A methionine, its flexible, nonpolar side chain projecting from a helix, lies at the center of the site considered here on the molecular chaperone Tir from Chlamydiia. The binder is a 90-residue minibinder.

Target sequence: MIPLAQFCKQLSLDLGLEEPLKEETPGVFNLAVEEDMIIKISTVGEGVSFYAFLCECPKENVELFLTDIMDANLYGYITRNAVLGLSEDGNQLTLSHTIDYNIDYKTFNELLQDFYNVAIFWREQTLNNLNVNRQ

Starting binder: SMEEQLDRTSEVIDKNIDKLDEYVEEGGLTEEEIKELEELKKLREEFYRRREEIGDPDDEELIEFLEKLLEKLLAFVAEVLVRLQAEAKQ

Co-folded model of the target and the binder:
């Protein structure tokens, strides 16, 4: 099992956070990043899971939007093994990535950076380009 | 055109269900997930039936049905993929 508290302490130092990341509940840390996004970092099995709400889903041309993200999930298109999904109420686009095996901090940090980049990409695509549903 | 969009969407639905069937063949879905997959297949067949019966690709009720099907399928696929990632062995 990865020492997530130690990884999050090191991550806090590497990011230069004024206060170290806090364990919100047992095994769960929240990392606030640019663009008002929060990445939830959780222990899962021997490893870790990343999760984020990206943005609201479009209100028009929803079928085209859903088709695009399903297509991206199926082929791994610009997801780097993360999974696009929906919030429980279906109104928000989400991103998840679970690594169910032991990793070192270097790998943890690289995977977190990948997750952040994928999250930003899909939020921007949804807000800018996929927003053919210009309300 | 909307007809072309429906063709593409149908292809994406079929490919996702085919992928889920591959997971079933490999023993990767739980009994509950297999039941939900069968319900999703029924919804797909109902969408195909309505599409043929209605004929108008811009029909509001057809599009609303498709959107609900896509929402359910996406949520299911995402849950399955996340669970499979959590169970992967090294």
């Amino acid at each position: 099992m990865i020492p997530l508290a130690q990884f999050c302490k090191q991550l806090s130092l590497d990011l230069g956070l004024e206060e170290p990341l806090k364990e919100e509940t047992p095994g769960v840390f929240n990392l606030a990043v640019e663009e008002d996004m929060i990445i939830k970092i959780s222990t899962v099995g021997e490893g870790v899971s990343f999760y984020a709400f990206l943005c609201e889903c479009p209100k028009e041309n929803v079928e085209l939007f859903l088709t695009d993200i399903m297509d991206a999930n199926l082929y791994g298109y610009i997801t780097r093994n993360a999974v696009l999904g929906l919030s429980e109420d279906g109104n928000q686009l989400t991103l998840s990535h679970t690594i169910d095996y032991n990793i070192d901090y270097k790998t943890f940090n690289e995977l977190l950076q990948d997750f952040y980049n994928v999250a930003i990409f899909w939020r921007e695509q949804t807000l800018n380009n996929l927003n053919v549903n210009r309300q | 055109s909307m007809e072309e969009q429906l063709d593409r969407t149908s292809e994406v639905i079929d490919k996702n269900i085919d992928k889920l069937d591959e997971y079933v063949e490999e023993g990767g879905l739980t009994e509950e997930e297999i039941k939900e997959l069968e319900e999703l297949k029924k919804l797909r067949e109902e969408f195909y039936r309505r599409r043929e019966e209605i004929g108008d690709p811009d029909d509001e009720e057809l599009i609303e049905f498709l959107e609900k099907l896509l929402e359910k399928l996406l949520a299911f696929v995402a849950e399955v993929l996340v669970r499979l990632q959590a169970e992967a062995k090294q």

Every structure and outcome below comes from computed models and comparisons between them, and none is measured.

The starting binder surrounds that methionine, target M70, with V12 and N16 from helix 1 and L70, L73 and L74 from helix 3. Binder R8 forms salt bridges with target D68 and D71, while binder L81 and V82 rest on target V83 in a strand. Each round alters the best design so far, called the incumbent.

Round 1 makes the change L74D in helix 3. It would seem that this leaves predicted affinity lower. The leucine lies against target I69, M70 and L86, whereas the aspartate variant cannot be placed with confidence. Burying a charge among these nonpolar groups probably costs too much lost hydration.

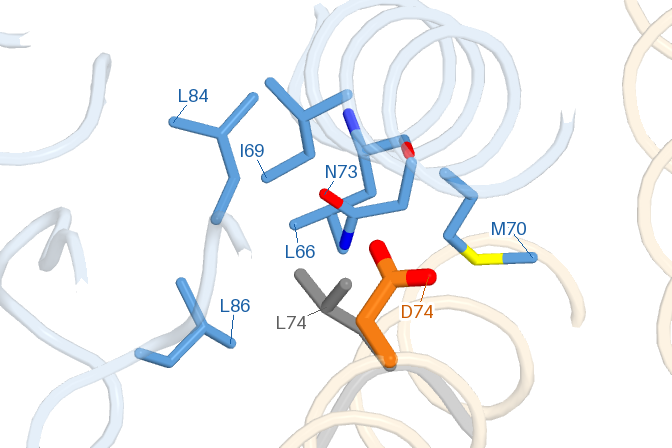
L74D laid onto the earlier pose near target I69, M70 and L86, with the old side chain gray, the new one orange and target residues blue. Each close-up shows one of several predicted models, with close polar atoms joined by dashes; only those that persist from model to model count as bonds in the text.

Round 2 tries L70I, one turn earlier. The bottom line is much poorer predicted binding. Leucine touches target E63, L66 and M70, but its isomer yields no reliable complex. Isoleucine is similarly hydrophobic and branches closer to the backbone, which suggests that shape matters here.

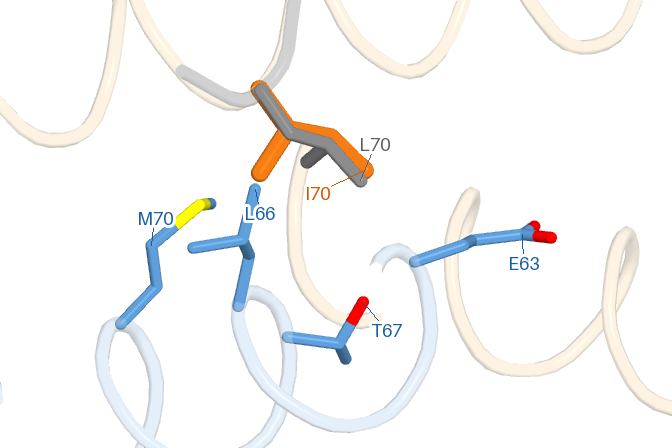
L70I beside target E63, L66, T67 and M70.

Round 3 combines L70Y and L73F. One would expect this variant to bind more weakly than the incumbent. Both leucines touch target M70, and with aromatic rings in their place the binding arrangement is uncertain. Crowding is plausible, though either ring could be responsible.

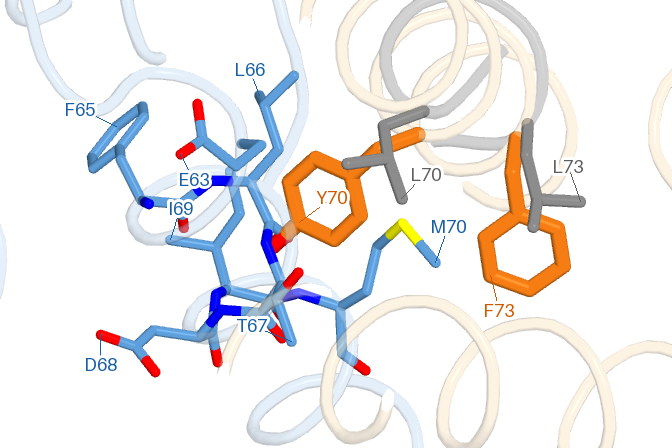
L70Y and L73F laid onto the earlier pose near target E63, L66 and M70.

Round 4 pairs I63V with Q85M, toward opposite ends of helix 3. As modelled, the pair is a loss for binding. Binder I63 only grazes target E63, while binder Q85 hydrogen-bonds to the backbone of target N81. Methionine cannot replace that amide, but without a dependable structure for the variant, the cause stays open.

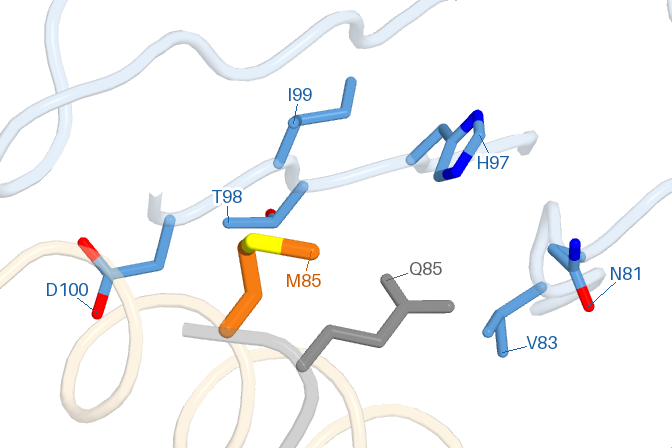
Q85M laid onto the earlier pose near target N81, V83 and T98.

Round 5 tests Q85E alone. In predicted binding, the variant is about unchanged, and the incumbent stays. Glutamate gives up the bond to target N81 and merely brushes target T98. That bond therefore seems dispensable in this design, and its loss alone is unlikely to explain round 4.

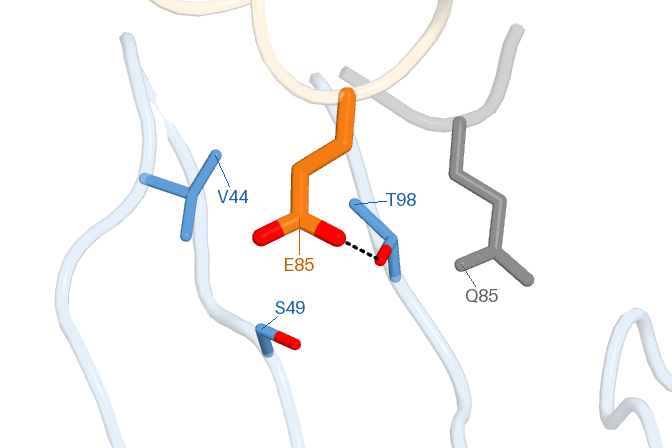
Q85E near target V44, S49 and T98, with the old binder laid onto the new pose.

Round 6 introduces L70G and E71N. Computed binding trails far behind that of the incumbent. Binder E71 has only glancing contact with target L66 and L86, whereas binder L70 is well seated, and the variant finds no settled position. Glycine removes the side chain and tends to destabilize helices, making it the likelier, though unproven, cause.

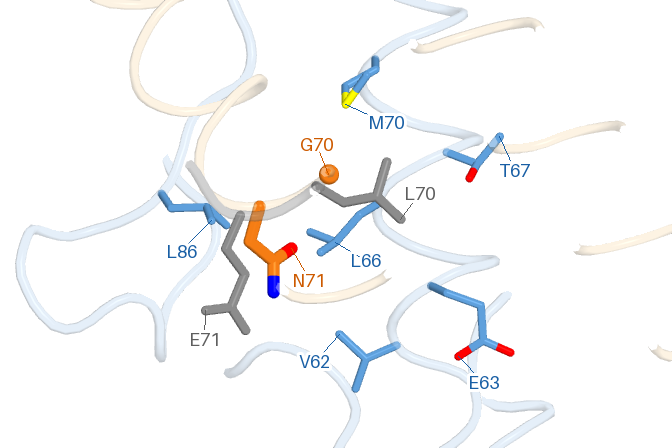
L70G and E71N laid onto the earlier pose near target E63, L66, M70 and L86.

Round 7 tries L70Q. This appears to leave modelled affinity lower. No trustworthy pose emerges to replace the leucine's packing against target E63, L66 and M70. A polar amide presumably suits this largely hydrocarbon contact less well.

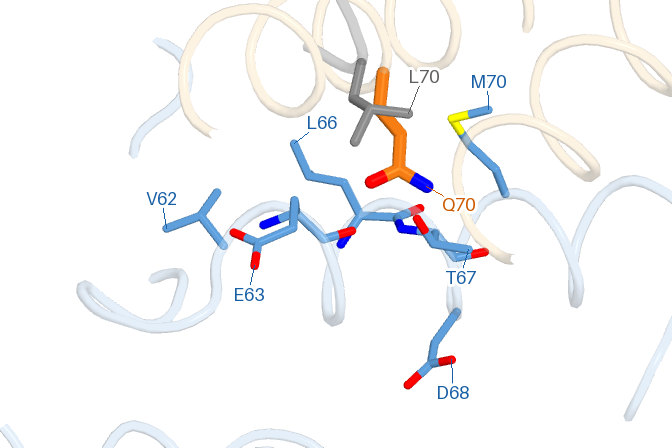
L70Q laid onto the earlier pose near target E63, L66 and M70.

Round 8 combines L81Y and V82L in helix 3. The upshot is far poorer predicted binding. Both original residues lean on target V83, and the enlarged pair leaves the docking unresolved. Space over the strand may be limited, although the changes are not tested separately.

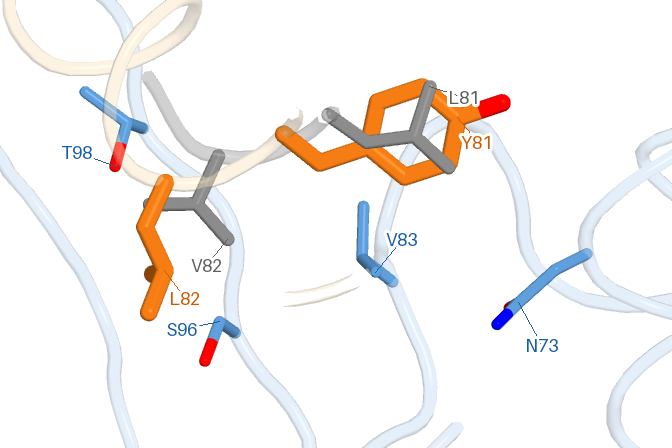
L81Y and V82L laid onto the earlier pose near target N73, V83, S96 and T98.

Round 9 makes N16H in helix 1 and K89A at the end of helix 3. One would expect this variant to bind much more tightly, and it becomes the incumbent. Where asparagine only packs against target M70, histidine also hydrogen-bonds to its backbone and reaches target N73 and L74. Its ring offers a polar nitrogen and a broad packing face together. Binder K89 has no lasting contact, but A89 forms a main-chain hydrogen bond with the backbone of target E46.

Elsewhere, binder T9 gains a hydrogen bond to target E63, and binder E67 no longer holds its charge close to that acid. Packing is lost between binder V12 and target T67, and between binder V82 and target V83. Neither change can take sole credit for the net gain.

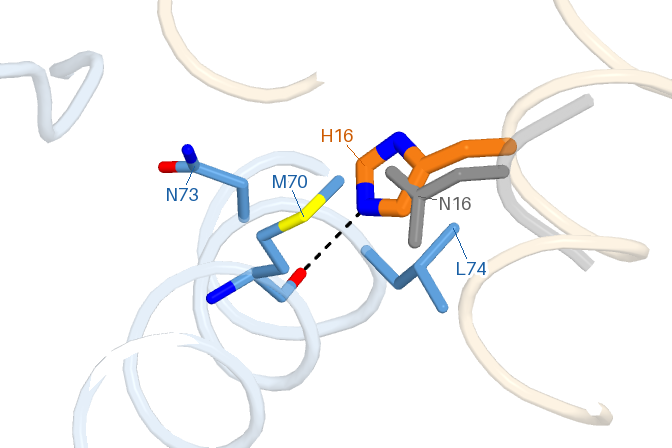
N16H beside target M70, N73 and L74.

Round 10 tries K19R in helix 1. By this reckoning, it is a large predicted loss for binding. Lysine skims target L74, while arginine packs against target M70, D71 and L74 and forms a salt bridge with that aspartate. The binder sits differently, however, so these attractive local contacts may come at the expense of the overall fit.

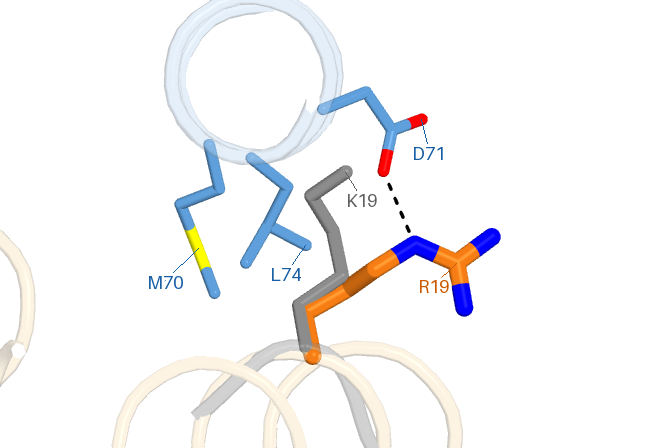
K19R near target M70, D71 and L74, with the old binder laid onto the new pose.

Round 11 pairs V12A with L70H. In modelled binding, the variant is severely impaired. Valine covers target M70 and D71, but in the altered pose alanine scarcely reaches target E63. Histidine keeps the leucine's contact with target E63 and loses target L66. Thinner packing from both helices is a reasonable explanation.

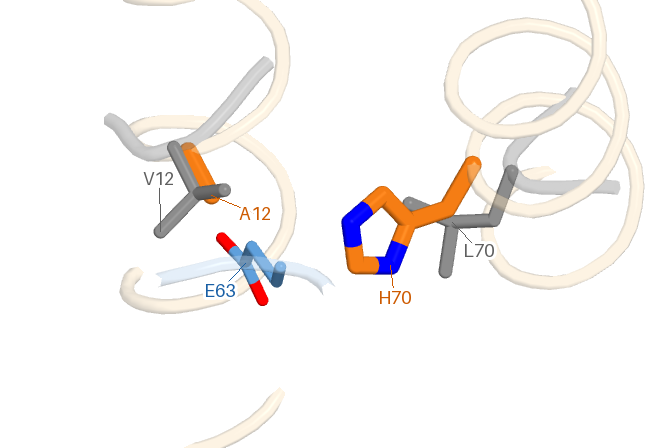
L70H and V12A near target E63, with the old binder laid onto the new pose.

Round 12 introduces E67D and A89P in helix 3. Predicted binding falls far short of the incumbent's. Binder E67 lies against target V62 and E63, and binder A89 bonds to the backbone of target E46; the variant has no credible placement. Aspartate shortens the reach, and proline lacks a backbone amide hydrogen, so either could contribute.

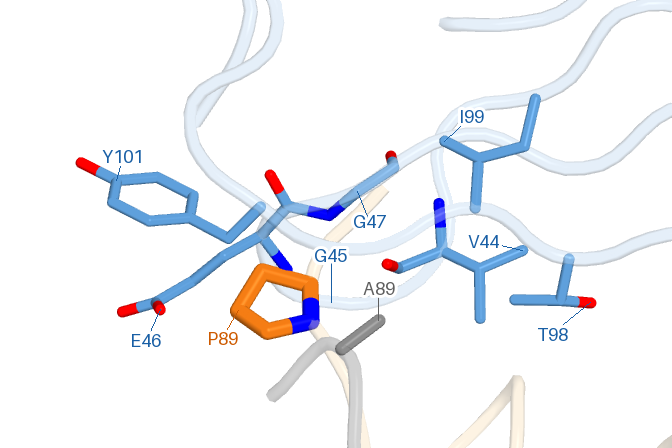
A89P laid onto the earlier pose near target V44, G45 and E46.

Round 13 makes R8P and L81P, one in each contacting helix. Computed affinity would seem to end up far lower. Binder position 8 loses its salt bridges to target D68 and D71, and position 81 leaves target Y77 and V83. Hydrogen bonds from binder T9 and Q85 also disappear, despite some new packing elsewhere. Proline's tendency to distort helices may compound the losses.

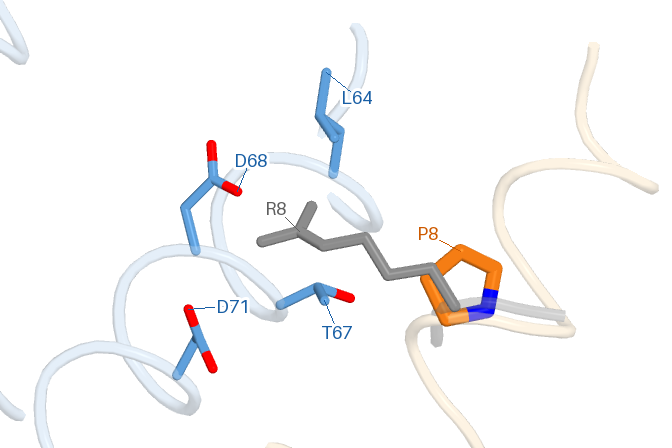
R8P beside target L64, T67, D68 and D71.

Round 14 tests A86E, late in helix 3. The bottom line is much poorer computed binding. Alanine lightly touches target V44 and T98, whereas glutamate, in a different pose, ends up near target E88. Repulsion between the acids may contribute, as may a poor fit for charge at the original location.

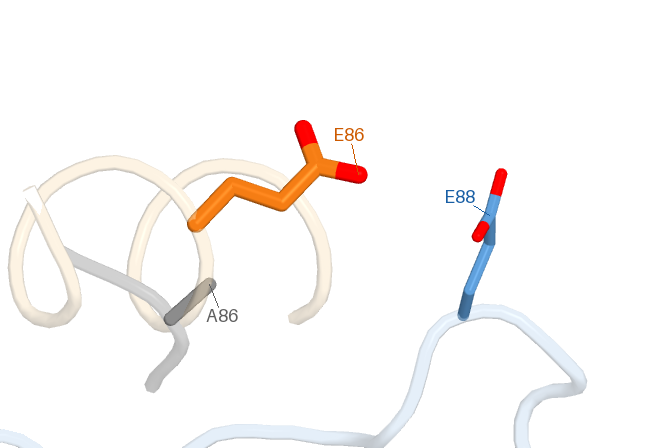
A86E near target E88, with the old binder laid onto the new pose.

Round 15 tries A89M. One would expect far weaker binding than with the incumbent. The alanine design has its backbone bond to target E46, but the methionine design cannot be docked reliably. A long side chain may hinder the close approach of the main chains, consistent with the original lysine also lacking this bond.

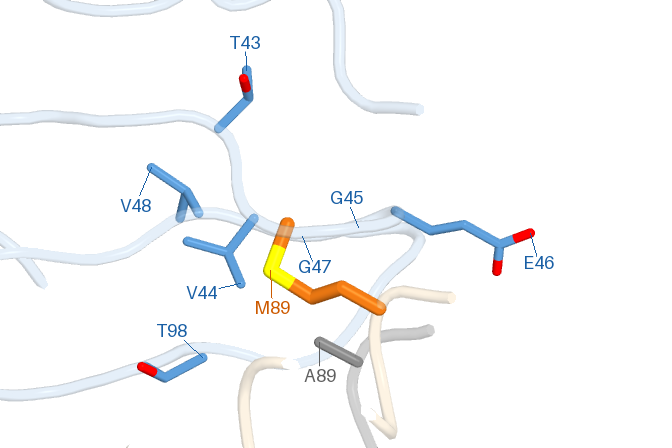
A89M laid onto the earlier pose near target V44, G45 and E46.

Round 16 tries A75M, midway along helix 3. As modelled, this is a gain for binding, and it is carried forward. Alanine makes no consistent contact, whereas methionine reaches target L86. The flexible chain probably extends the hydrophobic patch that binder L74 already occupies.

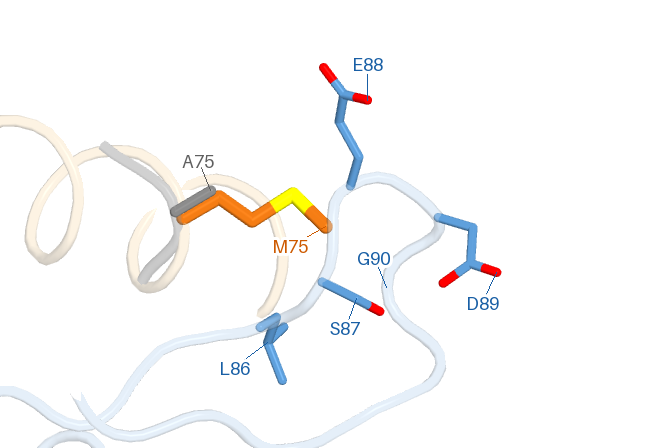
A75M beside target L86, S87 and E88.

Round 17 combines A86Q with Q90T at the binder's tail. In predicted binding, the variant is improved, and both changes are kept. Binder Q86 packs against target V44 and T98, which alanine hardly reaches, while position 90 grazes target G45 before and after. The contacts point to Q86, which offers glutamate's length without its charge, but no variant isolates it.

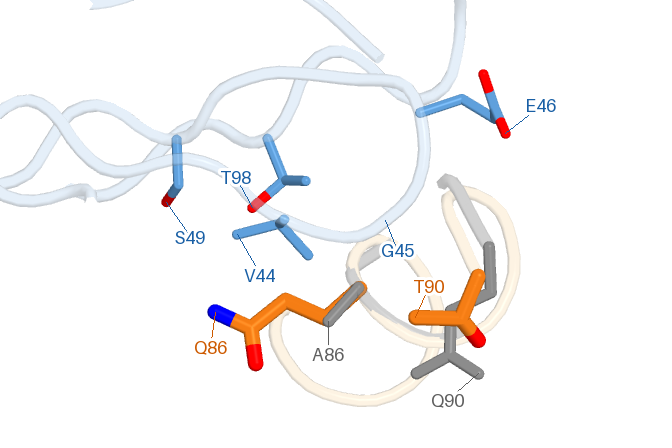
A86Q and Q90T beside target V44, G45 and T98.

Round 18 pairs V12N in helix 1 with L66M in helix 3. Modelled binding lags far behind the incumbent's. Binder V12 sits on target T67, M70 and D71, and binder L66 on target E63; the variant's position is indeterminate. Losing valine's nonpolar surface may matter, as in round 11, though both rounds include a second change.

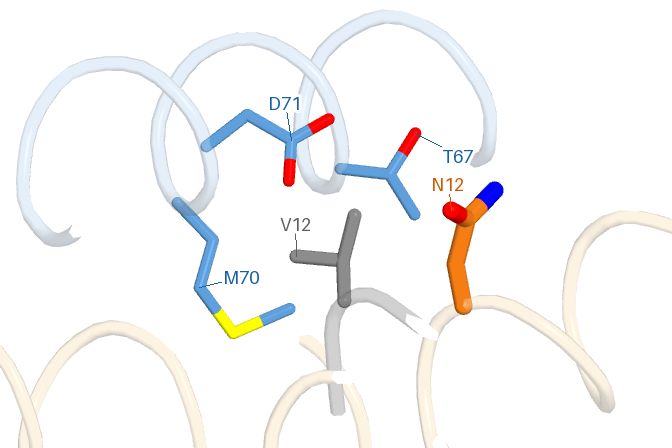
V12N beside target T67, M70 and D71.

The best design is that of round 17, which carries N16H, A75M, A86Q, K89A and Q90T. It has a confidently modelled interface and is predicted to bind far better than the start.

Final binder: SMEEQLDRTSEVIDKHIDKLDEYVEEGGLTEEEIKELEELKKLREEFYRRREEIGDPDDEELIEFLEKLLEKLLMFVAEVLVRLQQEAAT

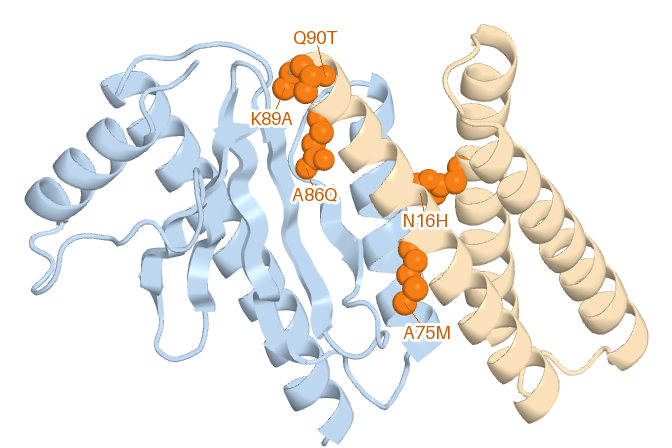
The whole final complex, with the target pale blue, the binder pale orange and side chains that differ from the start as orange spheres.

Against this target, the predictions favor closely fitted nonpolar packing around target M70. On the binder, that means leucine at 70 and 74, probably valine at 12 and leucine at 73, and methionine at 75 to reach target L86. Around this core, the best model has binder R8 paired with target D68 and D71, binder H16 hydrogen-bonded to target Y77 and the backbone of target M70, and binder L81 and V82 over target V83. Toward the binder's tail, the predictions favor neutral glutamine at 86 and small alanine at 89, although these, like H16, arrive in paired changes.

They disfavor acids at binder positions 74 and 86, every tested replacement of binder L70, arginine at 19, bulk at 89, joint enlargement of 81 and 82, and prolines in the contacting helices. Added contacts look most useful when they extend the existing fit without displacing the binder.